Side-chain swaps in a minibinder against KstR2

The surface covered by this binder on KstR2, an HTH-type transcriptional repressor from Pseudovibrio, is mostly helical, with nonpolar patches among lysine, arginine and glutamate side chains. The binder, 68 residues long, met it mainly through its second and fourth helices. Nothing was assayed, so all structures and effects on binding are a model's predictions.

Target sequence: MAYLAKDERRKAIIIATLQVVAEKGFAGITTRAVATQLGAATGILHHHFSSLSELKCEALRFLSRKNEMKSRKMAQELTPTQSLLKILSFDATPEEKSEACIWISAADEAAREPEFGRVYAQESNRYHEWVCENLKAGAKTGEFTLSLSPELAAWKLMTVAHNLYDVSSLPHTDLSPQMAVEILKQELIATLGLKSKDLASQLLSSQ

Starting binder: MEEYLDELFGDDDSAGARFLKNSIKDMLEFVDPEEFEEYKRKNPNPTATDVYAFLYDYLTEEEERRRR

Folding the sequences together gives this model.
């Protein structure tokens, strides 16, 4: 049971870290801030992580894995077109805006911290592979027709969707989440070559 | 369910608490309700962290079973 208790302790430290990131960003993580969130002494972190860099990387992987599991569950019963909208829209409800700040902070940290940047790139590439899978699936069945390679279409859609999510989540922006989803739907219609009025109409009316 | 979440978080309206609460809501959509009721019976006074960890493990363990 000591091994199981150690794994649960590491997980609790990671969860506390993500709460601090939600408050202060990845750049604001300190041993003291995480220990305060846990209600524990600062020494506890050294037993479980070799550095704050390791902790930040593990927190990013942990969050990314949660989002991956959610996306795979959502896609189980959806068509490739519906799955792409769900995967790319990030469900821009007020509740989900709290994660946007974490991801904006992650991109900023990735630009300055090489080890974190490598992990961020790994997670981005896995997300790209997931989008590619849906693009290939729909093209194979004839649900849609791509004019770009699936790989290029995936990068185009991901970068548009990611930026729409980030900008619409910022306070004081004129880009609403509803506007961001509308723009994404139009980009999907164009990128997928949706010529059937039924598919395009279903996408435009979906939430 | 919203009452259960209100008990877990009380008056804590910090960005960290909102993140955790929203993540719990998000994961609960994918958990068998009977299994969550069993968790609640076995764990009558959990922290929000305890609930998050349970749901995370449920979600990740179920995916591992599907991949086998």
């Amino acid at each position: 049971m000591a091994y199981l208790a150690k794994d649960e302790r590491r997980k609790a430290i990671i969860i506390a870290t993500l709460q601090v990131v939600a408050e202060k960003g990845f750049a604001g993580i300190t041993t003291r801030a995480v220990a305060t969130q846990l209600g524990a002494a600062t020494g506890i972190l050294h037993h479980h992580f070799s550095s704050l860099s390791e902790l930040k990387c593990e927190a990013l992987r942990f969050l990314s894995r949660k989002n991956e599991m959610k996306s795979r569950k959502m896609a189980q019963e959806l068509t490739p077109t519906q799955s792409l909208l769900k995967i790319l829209s990030f469900d821009a409800t007020p509740e989900e805006k709290s994660e946007a700040c974490i991801w904006i902070s992650a991109a900023d940290e990735a630009a300055r911290e090489p080890e974190f940047g490598r992990v961020y790139a790994q997670e981005s590439n896995r997300y790209h592979e997931w989008v590619c899978e849906n693009l290939k699936a729909g093209a194979k069945t004839g649900e849609f027709t791509l004019s770009l390679s699936p790989e290029l279409a995936a990068w185009k859609l991901m970068t548009v969707a990611h930026n729409l999510y980030d900008v619409s989540s910022l306070p004081h922006t004129d880009l609403s989440p509803q506007m961001a989803v509308e723009i994404l739907k139009q980009e999907l219609i164009a990128t997928l070559g949706l010529k059937s009025k039924d598919l395009a109409s279903q996408l435009l009316s979906s939430q | 369910m919203e009452e259960y979440l209100d008990e877990l978080f009380g008056d804590d309206d910090s960005a960290g608490a909102r993140f955790l609460k929203n993540s719990i809501k998000d994961m609960l959509e994918f958990v068998d309700p009977e299994e969550f009721e069993e968790y609640k019976r076995k764990n009558p006074n959990p922290t929000a962290t305890d609930v998050y960890a349970f749901l995370y493990d449920y979600l990740t363990e179920e995916e591992e079973r599907r991949r086998r």

Each trial made two swaps in the parent, meaning the best binder up to that point.

1. The swaps p.Asp26Arg and p.Leu59Phe came first. Binder Asp26, on helix 2, formed a salt bridge with target Lys70 near target Glu96, while Leu59, on helix 4, lay against target Met69 and Lys73. The variant was predicted to bind worse and was dropped. Arg26 paired with target Asp91 instead, Phe59 met target Lys70 and Lys73, and binder Asn22 lost its hydrogen bond to the backbone of target Glu95. The new salt bridge may not have repaid these losses.

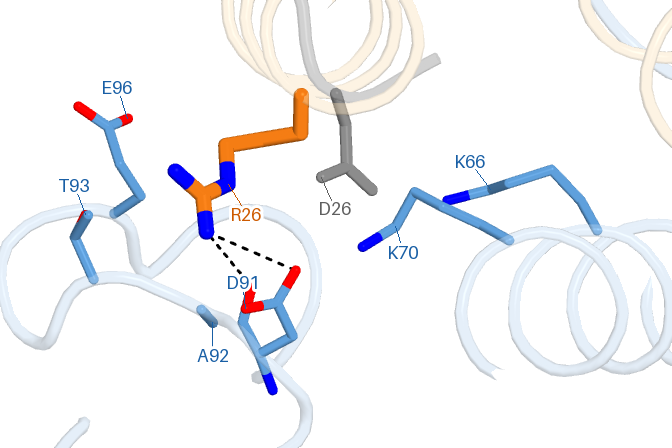
The p.Asp26Arg swap, with the old side chain gray, the new one orange, and target residues including Lys70, Asp91 and Glu96 blue. Each close-up shows one of several predicted models, with close polar atoms joined by dashes; only those that persist from model to model count as bonds in the text.

2. On helix 4, p.Tyr56Gln replaced a ring resting on target Phe62 and Lys66, and p.Thr60Tyr replaced a threonine touching target Arg65. The pair was computed to be unfavorable. Gln56 kept both neighbors and hydrogen-bonded to the backbone of target Phe62, while Tyr60 reached target Met69. Losing the aromatic surface at 56 was a plausible cost, though neither swap was tested alone.

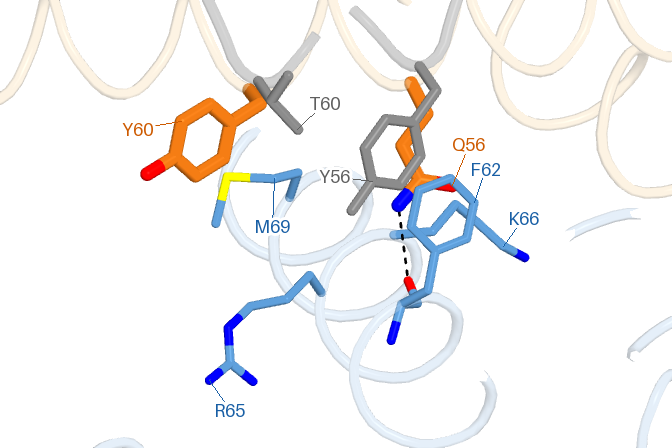
The swaps p.Tyr56Gln and p.Thr60Tyr beside target Phe62, Arg65, Lys66 and Met69.

3. This trial combined p.Ala53Phe, where alanine only grazed target Lys11 and Ile15, with p.Glu62Gln, where glutamate paired with target Lys73. Together they were expected to reduce affinity sharply. Phe53 contacted target Lys11, Ile15 and Phe62, and Gln62 held target Lys73 by a hydrogen bond. The lost charge pair, an oversized ring, or both could have outweighed the added contact.

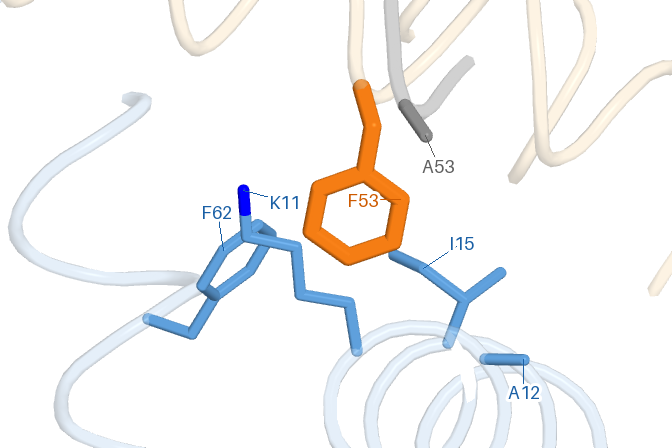
The p.Ala53Phe swap among target Lys11, Ala12, Ile15 and Phe62.

4. Next came p.Gly16Asn and p.Phe19Tyr on helix 2. The glycine's backbone hydrogen-bonded to target Glu23, and the phenylalanine sat among target Leu18, Ala22, Leu63, Glu99 and Ile102. This design was predicted to bind far worse. Asn16 bonded to target Gln19, Glu23 and Gln37, but binder Ser14 and Ala15 lost their hydrogen bonds to Glu23, and Tyr19 did not touch target Leu63. The larger residues probably disturbed the seating of this helix end.

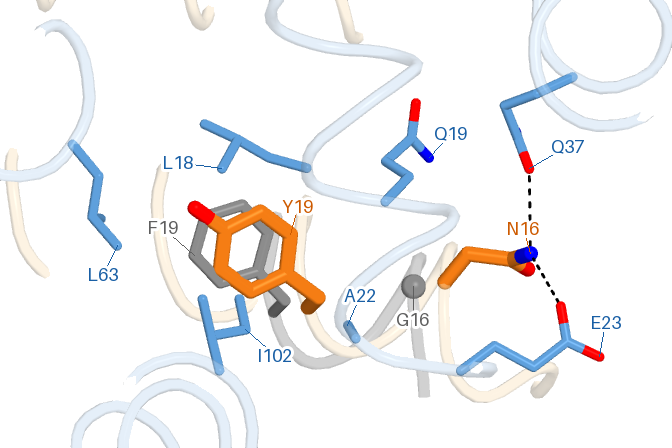
The swaps p.Phe19Tyr and p.Gly16Asn with target residues including Gln19, Glu23, Gln37 and Leu63.

5. With p.Leu59Val and p.Arg66Gln, the residues replaced were a leucine against target Met69 and Lys73 and an arginine that just brushed target Gln76. Predicted binding was essentially unchanged, and the parent stayed. Val59 kept both partners, and Gln66 made no lasting contact, suggesting that this end of helix 4 tolerated shorter side chains.

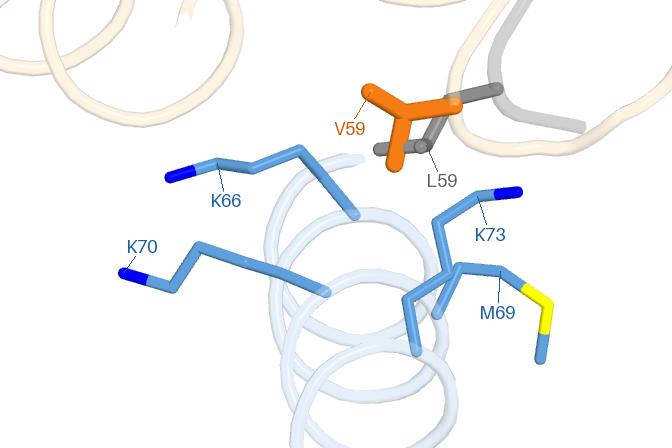
The p.Leu59Val swap near target Lys66, Met69, Lys70 and Lys73.

6. Two aromatics changed in p.Phe19Leu and p.Tyr52Phe. The first occupied the pocket around target Leu18, Leu63 and Ile102, and the second leaned on target Ile15 and Phe62. The combination was expected to hurt. Phe52 retained its neighbors and added target Lys66, whereas Leu19 missed target Leu63. Leucine may have underfilled the pocket, although contacts also shifted farther along helix 2.

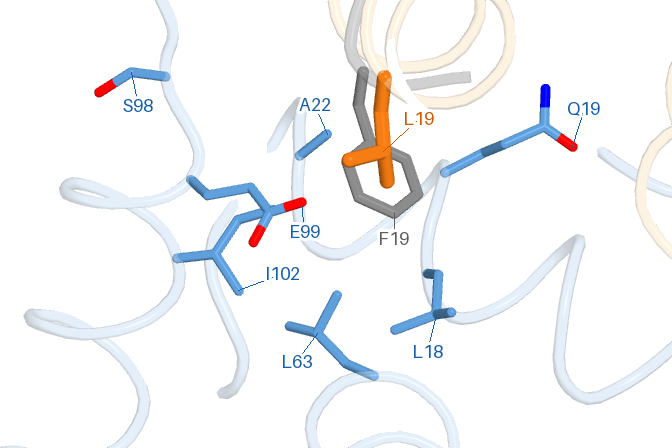
The p.Phe19Leu swap with target residues including Leu18, Ala22, Leu63 and Ile102.

7. The swaps p.Gly16Glu and p.Asp26Gly altered the glycine bonded to target Glu23 and the aspartate paired with target Lys70. They were computed to be strongly unfavorable. The model could not place the binder reliably, so new contacts were unknown. Glu16 might have been repelled by target Glu23, while glycine at 26 would have removed a salt bridge and could have loosened the helix.

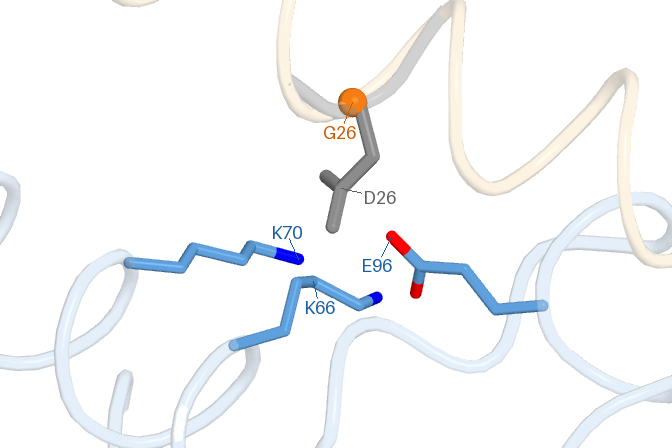
The p.Asp26Gly swap, with the variant laid onto the parent's pose, near target Lys66, Lys70 and Glu96.

8. Adjacent residues changed in p.Phe19Glu and p.Leu20Gln: the pocket phenylalanine and a leucine in faint contact with target Ile15 and Gln19. The result was predicted to bind much worse, and no trustworthy bound arrangement emerged. Burying a carboxylate in a largely nonpolar pocket beside target Glu99 would likely have been costly.

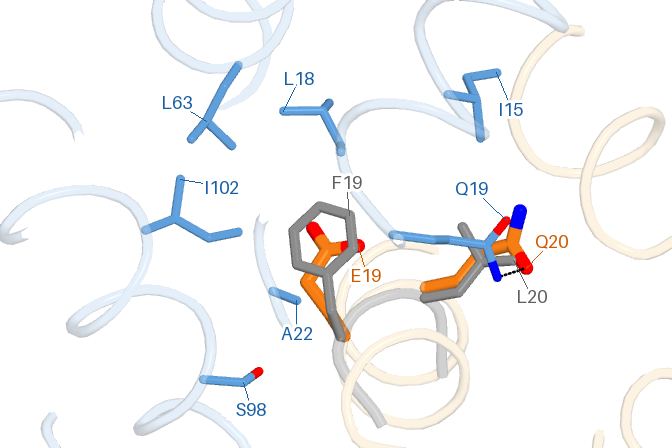
The swaps p.Phe19Glu and p.Leu20Gln with target residues including Ile15, Leu18, Gln19 and Ile102.

9. Here p.Ala15Thr was joined by p.Met27Arg. The alanine nestled against target Ala22 and Glu23, and the methionine lay along target Lys66. These swaps were expected to hurt badly, and the binder's position became uncertain. A branched threonine may have crowded a tight spot, or arginine may have been repelled by the lysine.

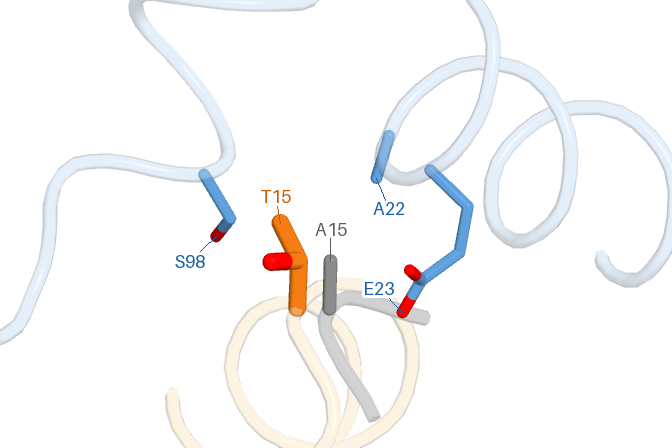
The p.Ala15Thr swap beside target Ala22, Glu23 and Ser98.

10. The pocket phenylalanine and the leucine skimming target Ile15 and Gln19 changed again, through p.Phe19Met and p.Leu20Phe. The model computed this to be highly unfavorable. Phe20 settled against those two target residues, but Met19 touched only target Ala22 and Ser98. Closer contact at 20 apparently could not make up for a mostly vacated pocket.

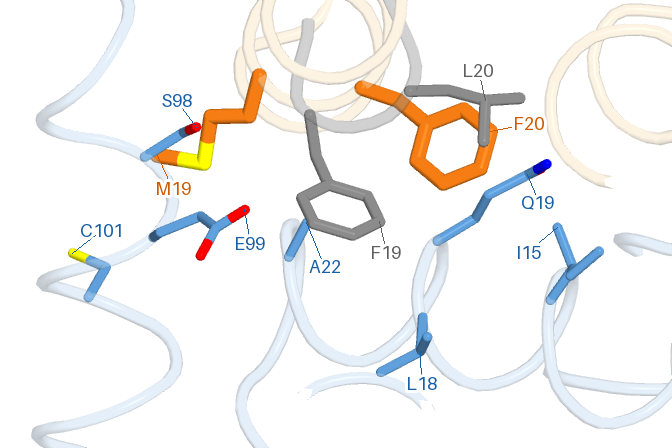
The swaps p.Phe19Met and p.Leu20Phe with target residues including Ile15, Gln19, Ala22 and Ser98.

11. In p.Phe30Leu and p.Thr60Ala, the outgoing ring touched target Lys70, Lys73 and Met74, and the threonine touched target Arg65. The variant was predicted to bind better and became the parent. Leu30 kept the two lysines, and Ala60 met target Met69. The contacts alone did not explain the gain. Both new residues favor helices, which may have steadied the binder.

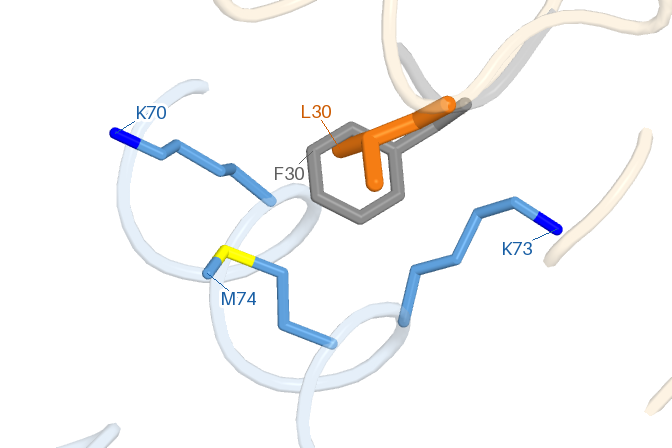
The p.Phe30Leu swap against target Lys70, Lys73 and Met74.

12. The same positions then received p.Leu30Ile and p.Ala60Lys, replacing the leucine on target Lys70 and Lys73 and the alanine on target Met69. The effect was computed to be about neutral, so neither swap was kept. Ile30 added target Met74, and Lys60 still touched target Met69. Both sites seemed to accept more than one shape.

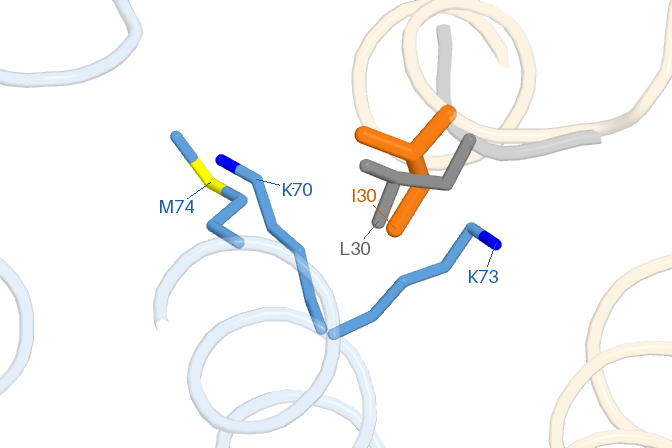
The p.Leu30Ile swap against target Lys70, Lys73 and Met74.

13. This trial introduced p.Phe19Arg and p.Met27Gln. In this parent, the phenylalanine filled its pocket and made a backbone hydrogen bond to target Ser98, while the methionine rested on target Lys66. The pair was expected to reduce affinity greatly, and the model found no dependable placement. As with glutamate, a charge at 19 probably suited the pocket poorly, though losing the methionine may also have mattered.

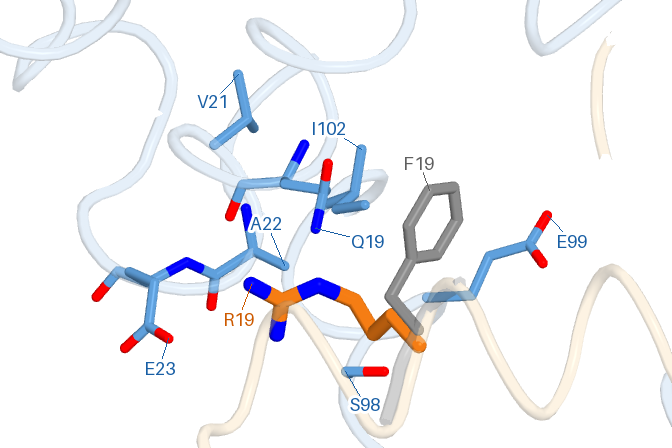
The p.Phe19Arg swap, with the variant laid onto the parent's pose, near target Ala22, Ser98, Glu99 and Ile102.

14. The swaps p.Lys25Arg and p.Ala53Ile replaced a lysine with no consistent partner and the alanine that scarcely reached target Lys11 and Ile15. They were expected to enhance affinity, and both were carried forward. Ile53 fitted against target Glu8, Lys11, Ala12 and Ile15, and Arg25 touched target Glu95. Binder Gly16 and Asn22 gained hydrogen bonds to target Gln19 and Ser98, respectively. Isoleucine may have filled the gap more comfortably than phenylalanine had, but its share could not be separated from the arginine's.

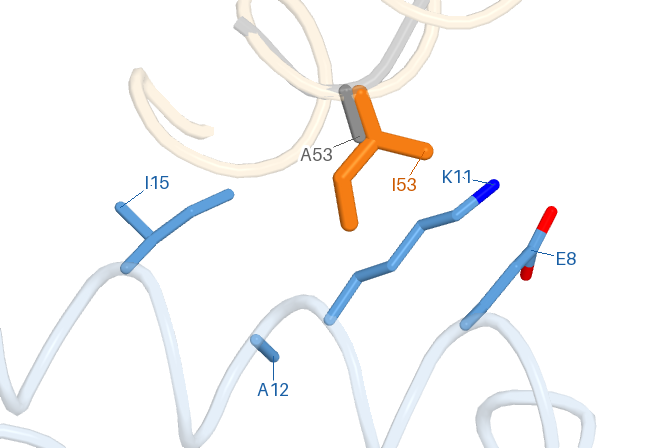
The p.Ala53Ile swap among target Glu8, Lys11, Ala12 and Ile15.

15. For p.Arg18Met and p.Glu63Asp, the arginine lightly touched target Ser98, and the glutamate by then formed a salt bridge with target Arg65. The design was predicted to bind about as well as the parent, which was retained. Met18 remained marginal, while Asp63 touched target Met69 and paired with target Arg72. One salt bridge seemingly stood in for another.

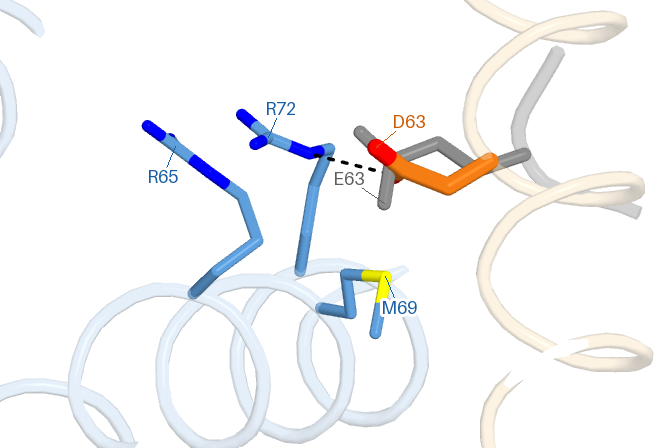
The p.Glu63Asp swap near target Arg65, Met69 and Arg72.

The best design overall came from trial 14. It carried p.Lys25Arg, p.Phe30Leu, p.Ala53Ile and p.Thr60Ala, had a confidently modelled interface, and was predicted to bind better than the start.

Final binder: MEEYLDELFGDDDSAGARFLKNSIRDMLELVDPEEFEEYKRKNPNPTATDVYIFLYDYLAEEEERRRR

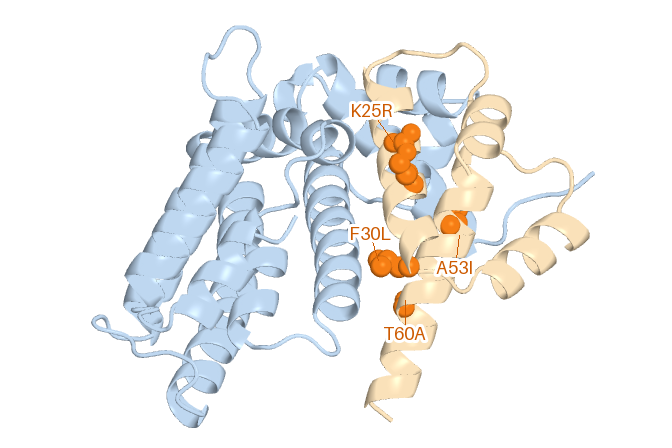
The final complex, with the target pale blue, the binder pale orange, and side chains that differ from the start as orange spheres.

On binder helix 2, the predictions favored phenylalanine at 19, in the pocket lined by target Leu18, Leu63 and Ile102. Every variant replacing it fared worse, although each carried a second swap. They also favored keeping small residues at 15 and 16 beside target Glu23, aspartate at 26 facing target Lys70, and methionine at 27 along target Lys66. Arginine at 25 and an aliphatic residue at 30 fitted well.

On helix 4, the favored pattern was aromatics at 52 and 56 around target Phe62, isoleucine at 53, and acids at 57, 62 and 63 facing target Lys11, Lys73 and Arg65. Binder positions 18, 59, 60 and 66 allowed some variation. The changes to avoid, as far as paired swaps could show, were charged or smaller side chains at 19, extra bulk near target Glu23, and removal of the acids paired with the target's lysines.